# A nanobody against a Chloroflexota monooxygenase

The surface covered by this nanobody consisted of a helical stretch, an edge strand and the largely hydrophobic space between them. It belonged to an antibiotic biosynthesis monooxygenase from Chloroflexota, or possibly one domain of that protein. All structures and binding outcomes below came from computation, and none was measured.

Target sequence: MFVVCNRVSIHPDHAPQFEAMFMSRAHKVDQMPGFVSFQLLKPMKASDGYVVMVTWESKEHYHAWLKSESFHQGHSRTGSLPEGTMTSPQTIELYELLEHTRAEVS

Starting nanobody: QVQLQESGGGLVQAGGSLRLSCAVSGSTSNILFMDWYRQAPGKQRELVASLALIGFTEYADSVKGRFTITRDNAKNTVYLQMNSLKPEDTAVYYCHAAVLGPVFLFGHVDYWGQGTQVTVSS

Modelled complex:
Amino acid sequence: MFVVCNRVSIHPDHAPQFEAMFMSRAHKVDQMPGFVSFQLLKPMKASDGYVVMVTWESKEHYHAWLKSESFHQGHSRTGSLPEGTMTSPQTIELYELLEHTRAEVS
Amino acid sequence: QVQLQESGGGLVQAGGSLRLSCAVSGSTSNILFMDWYRQAPGKQRELVASLALIGFTEYADSVKGRFTITRDNAKNTVYLQMNSLKPEDTAVYYCHAAVLGPVFLFGHVDYWGQGTQVTVSS
Repeated sequence: MFVVCNRVSIHPDHAPQFEAMFMSRAHKVDQMPGFVSFQLLKPMKASDGYVVMVTWESKEHYHAWLKSESFHQGHSRTGSLPEGTMTSPQTIELYELLEHTRAEVS
Repeated sequence: QVQLQESGGGLVQAGGSLRLSCAVSGSTSNILFMDWYRQAPGKQRELVASLALIGFTEYADSVKGRFTITRDNAKNTVYLQMNSLKPEDTAVYYCHAAVLGPVFLFGHVDYWGQGTQVTVSS
């Protein structure tokens, strides 16, 4: 499996609007072939940033997502956030998932 | 912002080779794709080659086996090696970058170079 993390620094005054807008967009990515999971992580320390973490069956599925119209449509809708919402450039991090242990379901 | 500058175009005889270069400057950390497009007179701009951040390459059927896209990370430069050139390869070649939006988490912004002319004579 292939994991993509987007790390973003969000101005506190815009955090509620960012959270609402971003969560509504996640539902569209969950319809893509090869989607496994989506996680939006809110920082507990002011010095940490938000993390958008999407897990894919493969890097090929992530590549297809980036070429998709759903990804493009997400871009056209993000113009509603105030200027200064992101306080620094976002960082894209790409990972191969080496270990994924889950709690046993009884 | 990303800036793209093509070079290496020119006049070449059929069967010849050229290497196009695209120098990339500005904020390059969020580039998702680097591509080459071409546009012949009276035709629509078409994708020639694509190089994804994650390493995948894609080529138009008309150039497969003849053209190769590569990058030199140390020089922030993307190349298009064009071999076995044909008169139908005559076009203006454009470097293109798809960059993750600077204010937004999804979607991308397109940046284009000025273009470089390739002319293949028979």

Residues are numbered sequentially along each chain, with no antibody numbering scheme. At the start, the binder's CDR1 reached from the target's Gln90 and Ile92 across to Leu66, Lys67 and Phe71. CDR2 lay against the helix around the target's His63 and touched Leu94, while CDR3 met Val52, Phe71 and Gln90. Each variant was built on the current lead and compared with it.

## The loops facing the helix and edge strand

The predicted effect of L53I on binding was favorable. In CDR2, Leu53 had touched only the target's Leu94, whereas isoleucine reached Ile92 as well, and the binder's Ile54 picked up the target's Phe2. Hydrogen bonds to the target's Lys67 and His63 were lost, so better hydrophobic packing apparently outweighed them. This variant became the current lead.

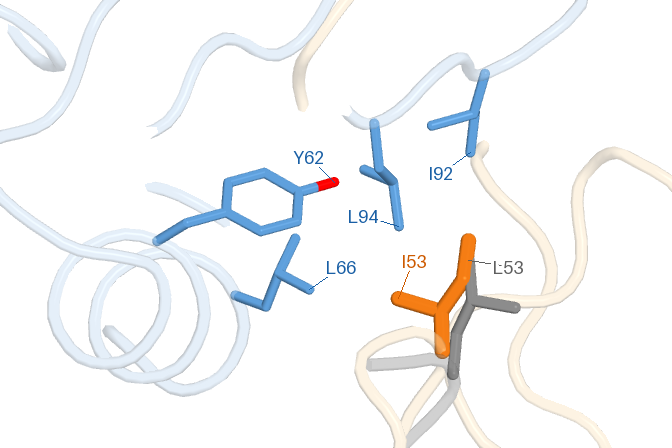
L53I near Ile92 and Leu94, with the old side chain in gray, the new one in orange and target residues in blue. Only one of the repeated predictions is pictured each time, with dashes for its possible hydrogen bonds; the text counts only contacts that most of the models share.

With F33G and F106L together, predicted affinity fell sharply. The binder's Phe33 had rested on the target's His63, Leu66 and Lys67, and its Phe106 on Trp65 and Gly74. Without the two rings, the complex could not be modelled with confidence. Glycine removes a side chain entirely, a plausible cause, but the two changes were not separated.

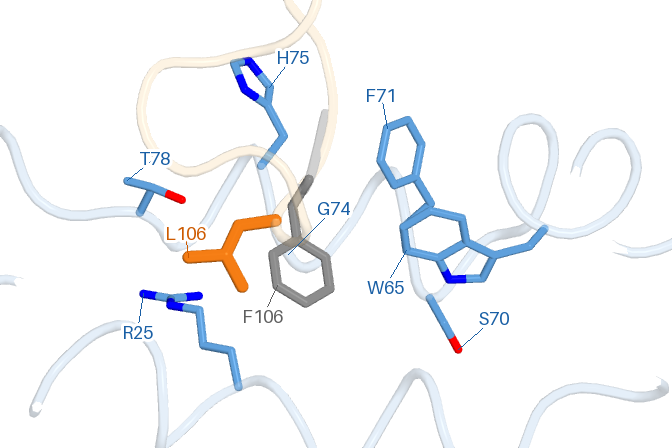
F106L with the target's Trp65, Phe71 and Gly74.

S29W was expected to make the nanobody bind no differently. Ser29 in CDR1 had only grazed the target's Gln90 and Ile92, and tryptophan lay against Thr91. The position evidently had room for a large ring but gained little from it, and serine stayed.

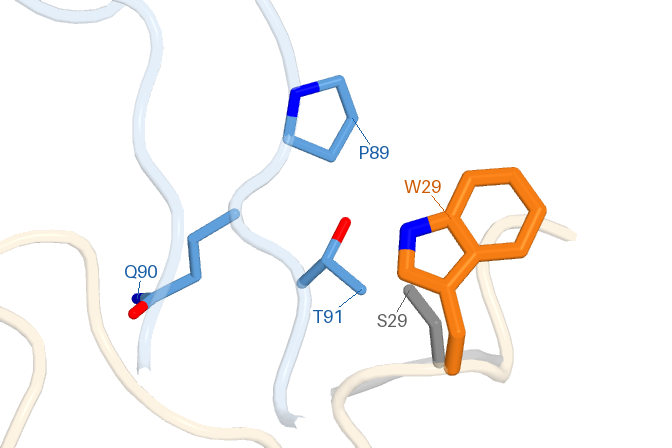
S29W beside the target's Pro89, Gln90 and Thr91.

The variant with F33L and I54E was predicted to bind less tightly than the current lead. Leu33 kept only the target's Leu66 from the phenylalanine's contacts. Glu54 hydrogen-bonded to the target's His63 and touched Leu94, but gave up the isoleucine's packing against Phe2 and Tyr62. The binder also shifted, and its Ile53 lost the target's Ile92. Reduced hydrophobic contact at either changed position could have been responsible.

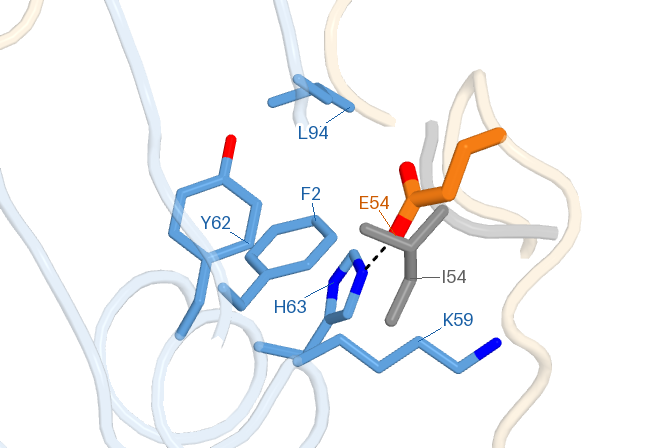
I54E among the target's Phe2, Tyr62, His63 and Leu94.

## CDR3 and the pocket beside the helix

N30S with F104M had a favorable computed effect on binding. In CDR1, Ser30 touched the target's Ile92 as well as the Gln90 that asparagine had met. In CDR3, Phe104 had occupied a pocket lined by the target's Val8, Phe18, Phe22 and Met86. Methionine kept all but Met86 and added Asn6, Val52 and Gln90, perhaps because a flexible chain can follow a pocket's shape. The binder's Leu100 also gained a backbone hydrogen bond to the target's Gln90. Neither change could be credited alone, and both entered the current lead.

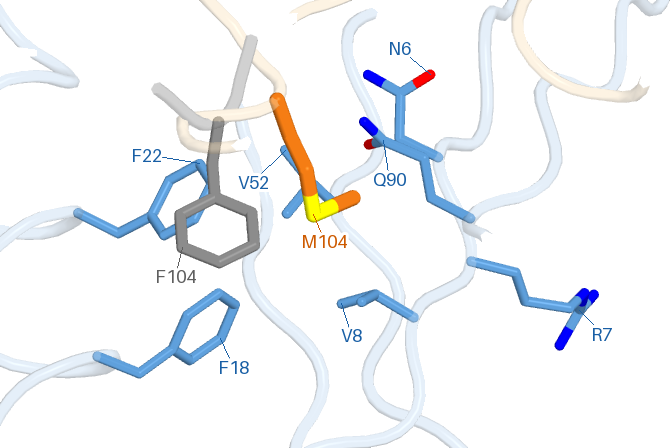
F104M with the target's Asn6, Val8, Phe18, Phe22 and Val52.

When L100F was combined with F106Y, modelled affinity dropped steeply. Phe100 still touched the target's Phe71 and Ile92, but lost Gln90 and the backbone hydrogen bond to it. Tyr106 stayed on the target's Trp65 and Gly74 and added hydrogen bonds to the backbone of Lys28 and Val29. Those bonds did not rescue the pair, possibly because the larger ring at position 100 unsettled the loop.

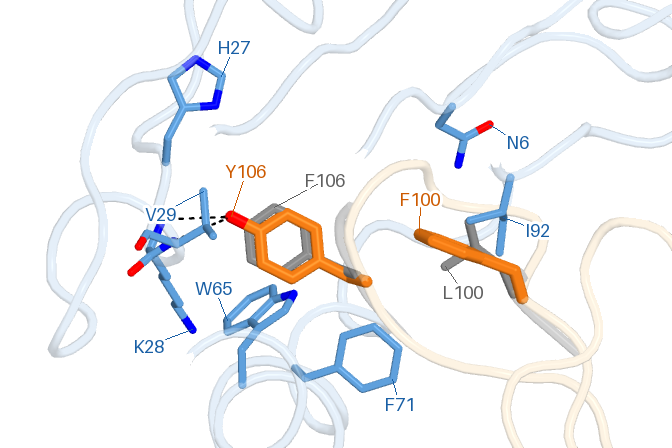
F106Y and L100F near the target's Lys28, Val29, Trp65, Phe71 and Ile92.

F106R left predicted binding about where it was. The binder's phenylalanine had contacted the target's Arg25, Lys28, Trp65 and Gly74, while arginine touched only Gln73. Despite its many neighbors, the ring therefore seemed dispensable, which pointed suspicion toward the partner changes in the earlier pairs involving this position. The current lead kept Phe106.

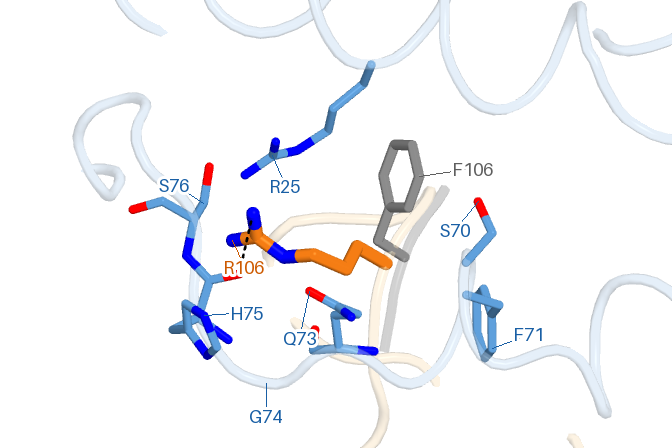
F106R near the target's Arg25, Gln73 and Gly74.

## From the Gln90 strand to the Lys67 helix

The variant carrying S30Y and G101S was expected to bind much less tightly than the current lead. Tyr30 touched the target's Thr91 and Ile92 but left Gln90, while Ser101 preserved the glycine's backbone hydrogen bond to Gln90. The binder moved, gaining polar contacts with the target's Lys67 as its Ser27 and Ser29 lost their hold on Pro89, Gln90 and Thr91. Added bulk may have pushed CDR1 off the strand.

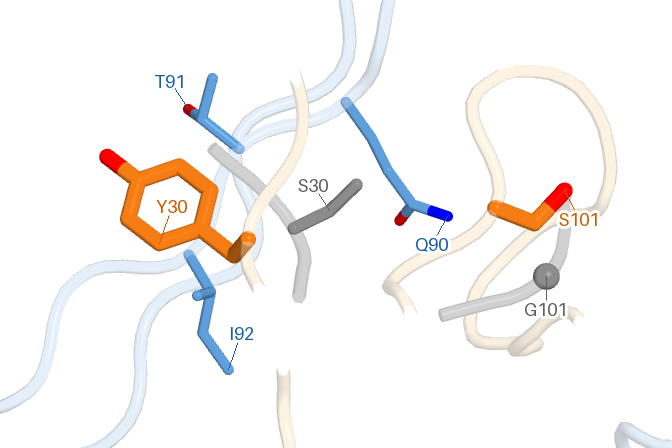
S30Y and G101S along the target's Gln90, Thr91 and Ile92.

For F56S, the predicted effect was essentially nil. Phe56 in CDR2 had covered the target's Lys59, Glu60 and His63, and serine barely reached His63. A ring lying on such polar side chains may have contributed little, or a new hydrogen bond from the binder's Ser29 to the target's Thr91 may have compensated. The change was not kept.

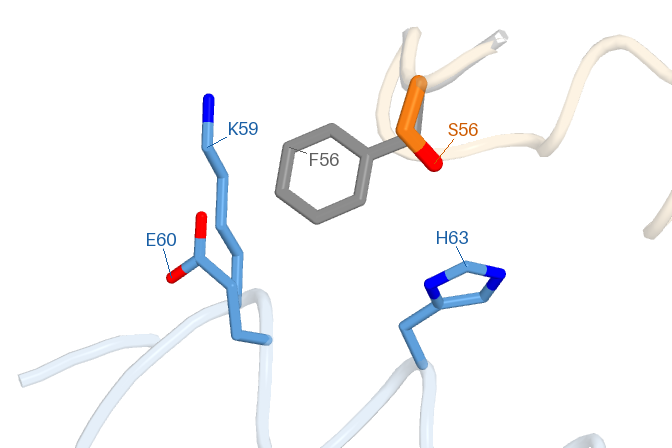
F56S facing the target's Lys59, Glu60 and His63.

With F33Y and E58D, affinity was predicted to decrease greatly. Tyr33 remained on the target's Lys67 but lost Leu66. The binder's Glu58 had formed a salt bridge with Lys67, whereas aspartate, one carbon shorter, made no lasting contact. Two chemically conservative changes thus removed both a hydrophobic contact and a charge pair, and either loss may have mattered.

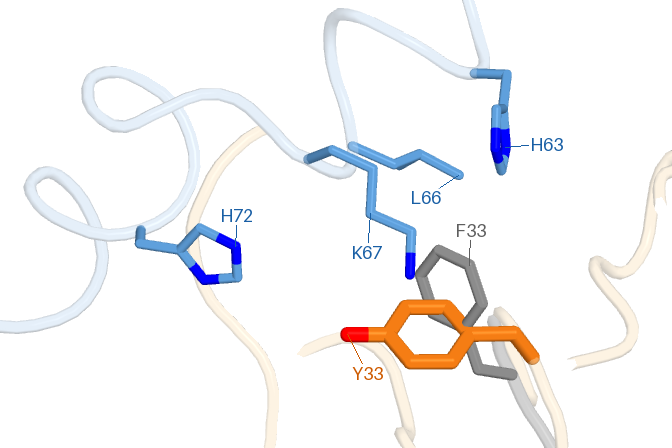
F33Y beside the target's Leu66 and Lys67.

S30R together with G107A made the nanobody bind far worse in the prediction. Arg30 only brushed the target's Gln90, where serine had sat against both Gln90 and Ile92. Ala107 touched the target's His75 but lost the glycine's backbone-to-backbone hydrogen bond with Phe71. The binder's Ser27 and Ser29 again lost strand-side contacts, as with Tyr30, suggesting that position 30 had little room for a large residue.

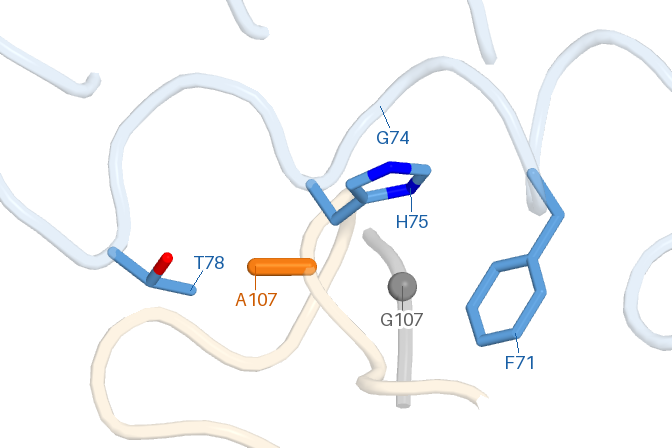
G107A near the target's Phe71, Gly74 and His75.

The I53L and I54D variant was computed to bind far less tightly than the current lead. Returning to leucine at position 53 left only faint contact with the target's Ile92 and Leu94. Asp54, like the earlier glutamate, hydrogen-bonded to the target's His63 and touched Leu94 while abandoning Phe2 and Tyr62. CDR1 contacts loosened too. An acid seemed a poor match for this aromatic patch, although the reversal at position 53 probably shared the cost.

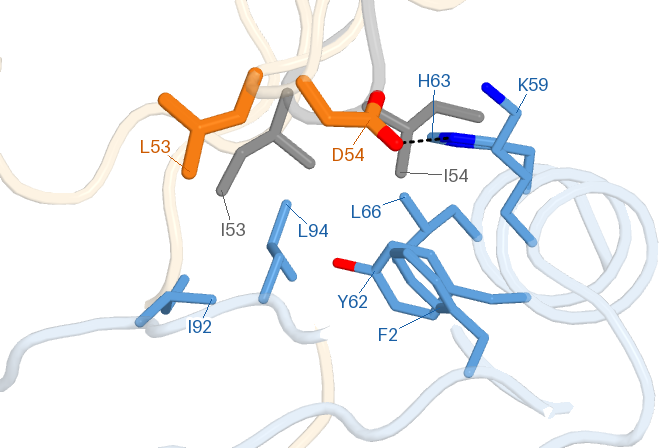
I54D and I53L with the target's Phe2, Tyr62, His63, Ile92 and Leu94.

The predicted effect of L32E with F56Q was strongly unfavorable. The binder's Leu32 had bridged the target's Leu66, Phe71 and Ile92, and Phe56 had lain on Lys59, Glu60 and His63. No reliable arrangement emerged for this variant. Since position 56 had tolerated serine, the likelier cause was the charge placed among hydrophobic residues at position 32.

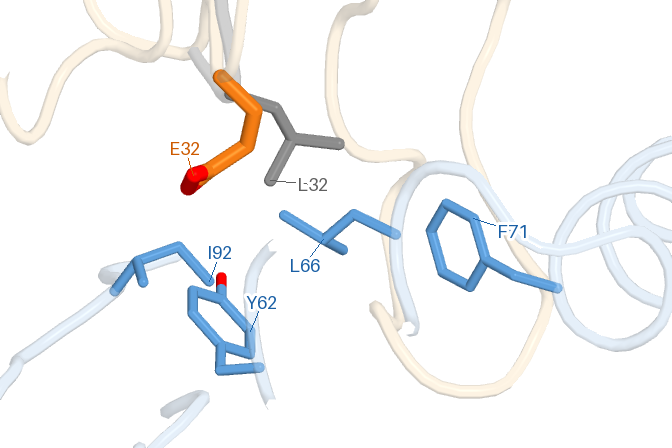
L32E among the target's Leu66, Phe71 and Ile92.

## The CDR1 rim and the CDR3 tip

With S27N and G101D, modelled affinity decreased. Asn27 touched the target's Pro89 just as serine had. Asp101 lost the glycine's backbone hydrogen bond to the target's Gln90 and only skimmed Arg77 and Gln90. Farther along CDR3, Met104 lost the target's Asn6, Val8 and Phe18, suggesting that the loop had become less well seated in the pocket.

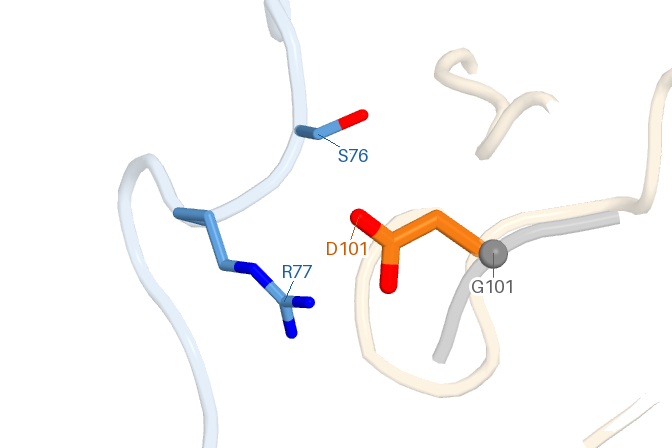
G101D near the target's Ser76 and Arg77.

M104T with F106E was expected to leave binding much the same. Thr104 gave up the methionine's extensive pocket contacts and scarcely touched the target's Asn6. Glu106 kept the target's Trp65 and Gly74 but lost Arg25 and Lys28. The contacts did not explain why so much lost packing cost so little. The current lead was unchanged.

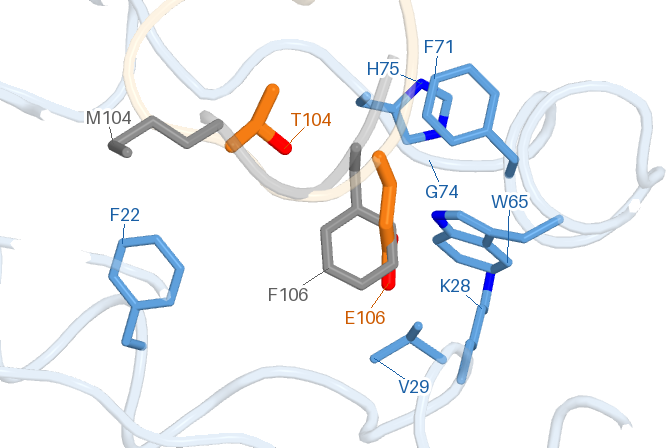
F106E and M104T with the target's Phe22, Lys28, Trp65 and Gly74.

Taken alone, S27Y was predicted to bind less tightly than the current lead. Tyrosine met the target's Pro89, as serine had, but the binder's Ser29 lost its contact with Thr91 and its backbone hydrogen bond with Ile92. Ser30 gained a bond to the Ile92 backbone and lost Gln90. The ring seemed to disturb the way its neighbors lay along the strand.

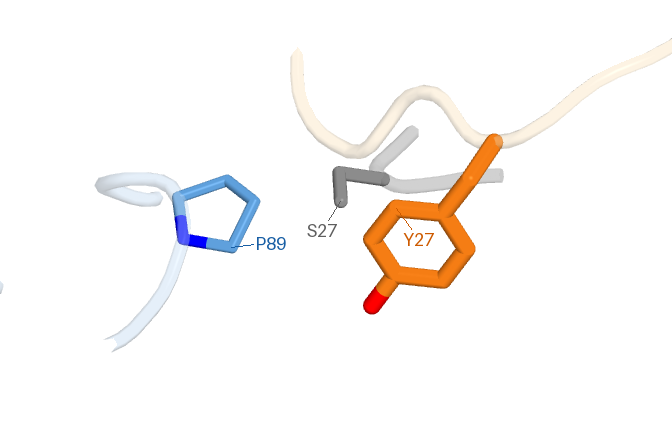
S27Y next to the target's Pro89.

G107R had an unfavorable predicted effect. Arginine touched the target's Gly74 but, like alanine before it, lost the backbone hydrogen bond with Phe71. The binder's Met104 also lost the target's Asn6, Val8 and Phe18. Glycine probably allowed a close approach or a backbone shape that a side chain hindered.

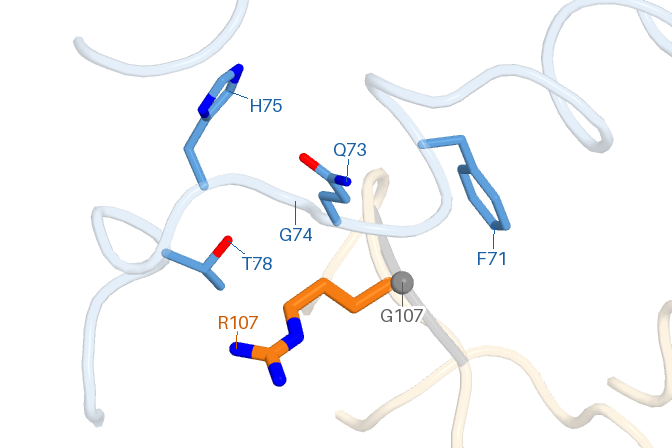
G107R near the target's Phe71, Gly74 and His75.

With S29N and M104T, predicted affinity increased. Asn29 kept the contact with the target's Thr91 and the backbone hydrogen bond with Ile92, though it lost the serine's bond to Gln90. This time Thr104 hydrogen-bonded to the target's Asn6 and Gln90 while touching Val8 and Phe18, as suits a side chain with both a hydroxyl and a methyl group. A backbone bond to Gln90 passed from the binder's Gly101 to Val103, which also gained the target's Leu81. Threonine had brought no gain alongside Glu106, so its value may have depended on its surroundings. Both changes were kept.

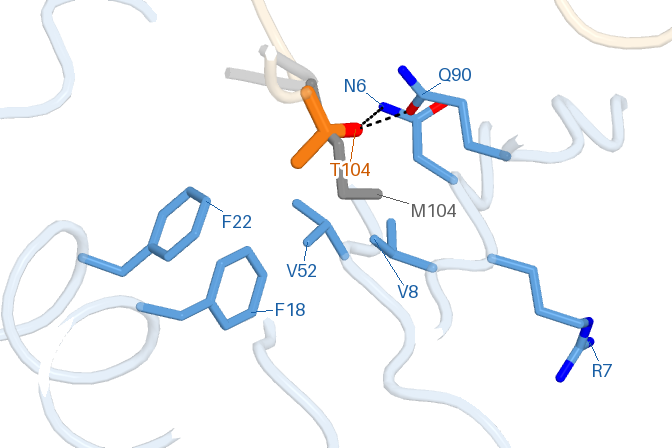
M104T with the target's Asn6, Val8, Phe18 and Gln90.

## The interface as a whole

That variant was the best overall, differing from the start by S29N, N30S, L53I and F104T. It had a confidently modelled interface and was predicted to bind far better than the starting nanobody.

Final nanobody: QVQLQESGGGLVQAGGSLRLSCAVSGSTNSILFMDWYRQAPGKQRELVASLAIIGFTEYADSVKGRFTITRDNAKNTVYLQMNSLKPEDTAVYYCHAAVLGPVTLFGHVDYWGQGTQVTVSS

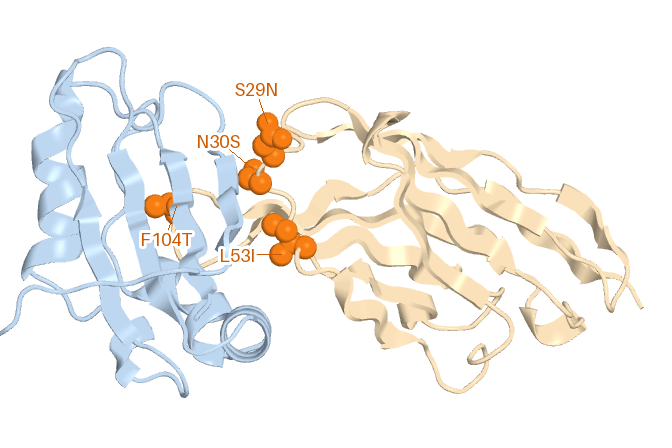
The final complex, with the target in pale blue, the binder in pale orange and the side chains that differ from the start as orange spheres.

The predictions favored a binder that followed the target's strand from Gln90 to Ile92 closely, with small residues at positions 27 and 30 and backbone hydrogen bonds from positions 29, 100 and 103. They favored hydrophobic side chains between strand and helix: Leu32 and Leu100 against the target's Phe71 and Ile92, Phe33 against Leu66, Ile53 against Ile92 and Leu94, and Ile54 against Phe2 and Tyr62. The binder's Glu58 reached the target's Lys67, and Gly107 bonded to the backbone of Phe71. The pocket accepted methionine or threonine at position 104, while positions 56 and 106 tolerated very different side chains.

The predictions argued against bulk at binder positions 27 and 30, acids at 32 and 54, a shorter acid at 58, and replacing the glycines at 101 and 107. Of these, only the warnings for 27 and 107 rested on single changes. Throughout, new polar contacts failed to rescue variants that loosened the modelled fit along the strand.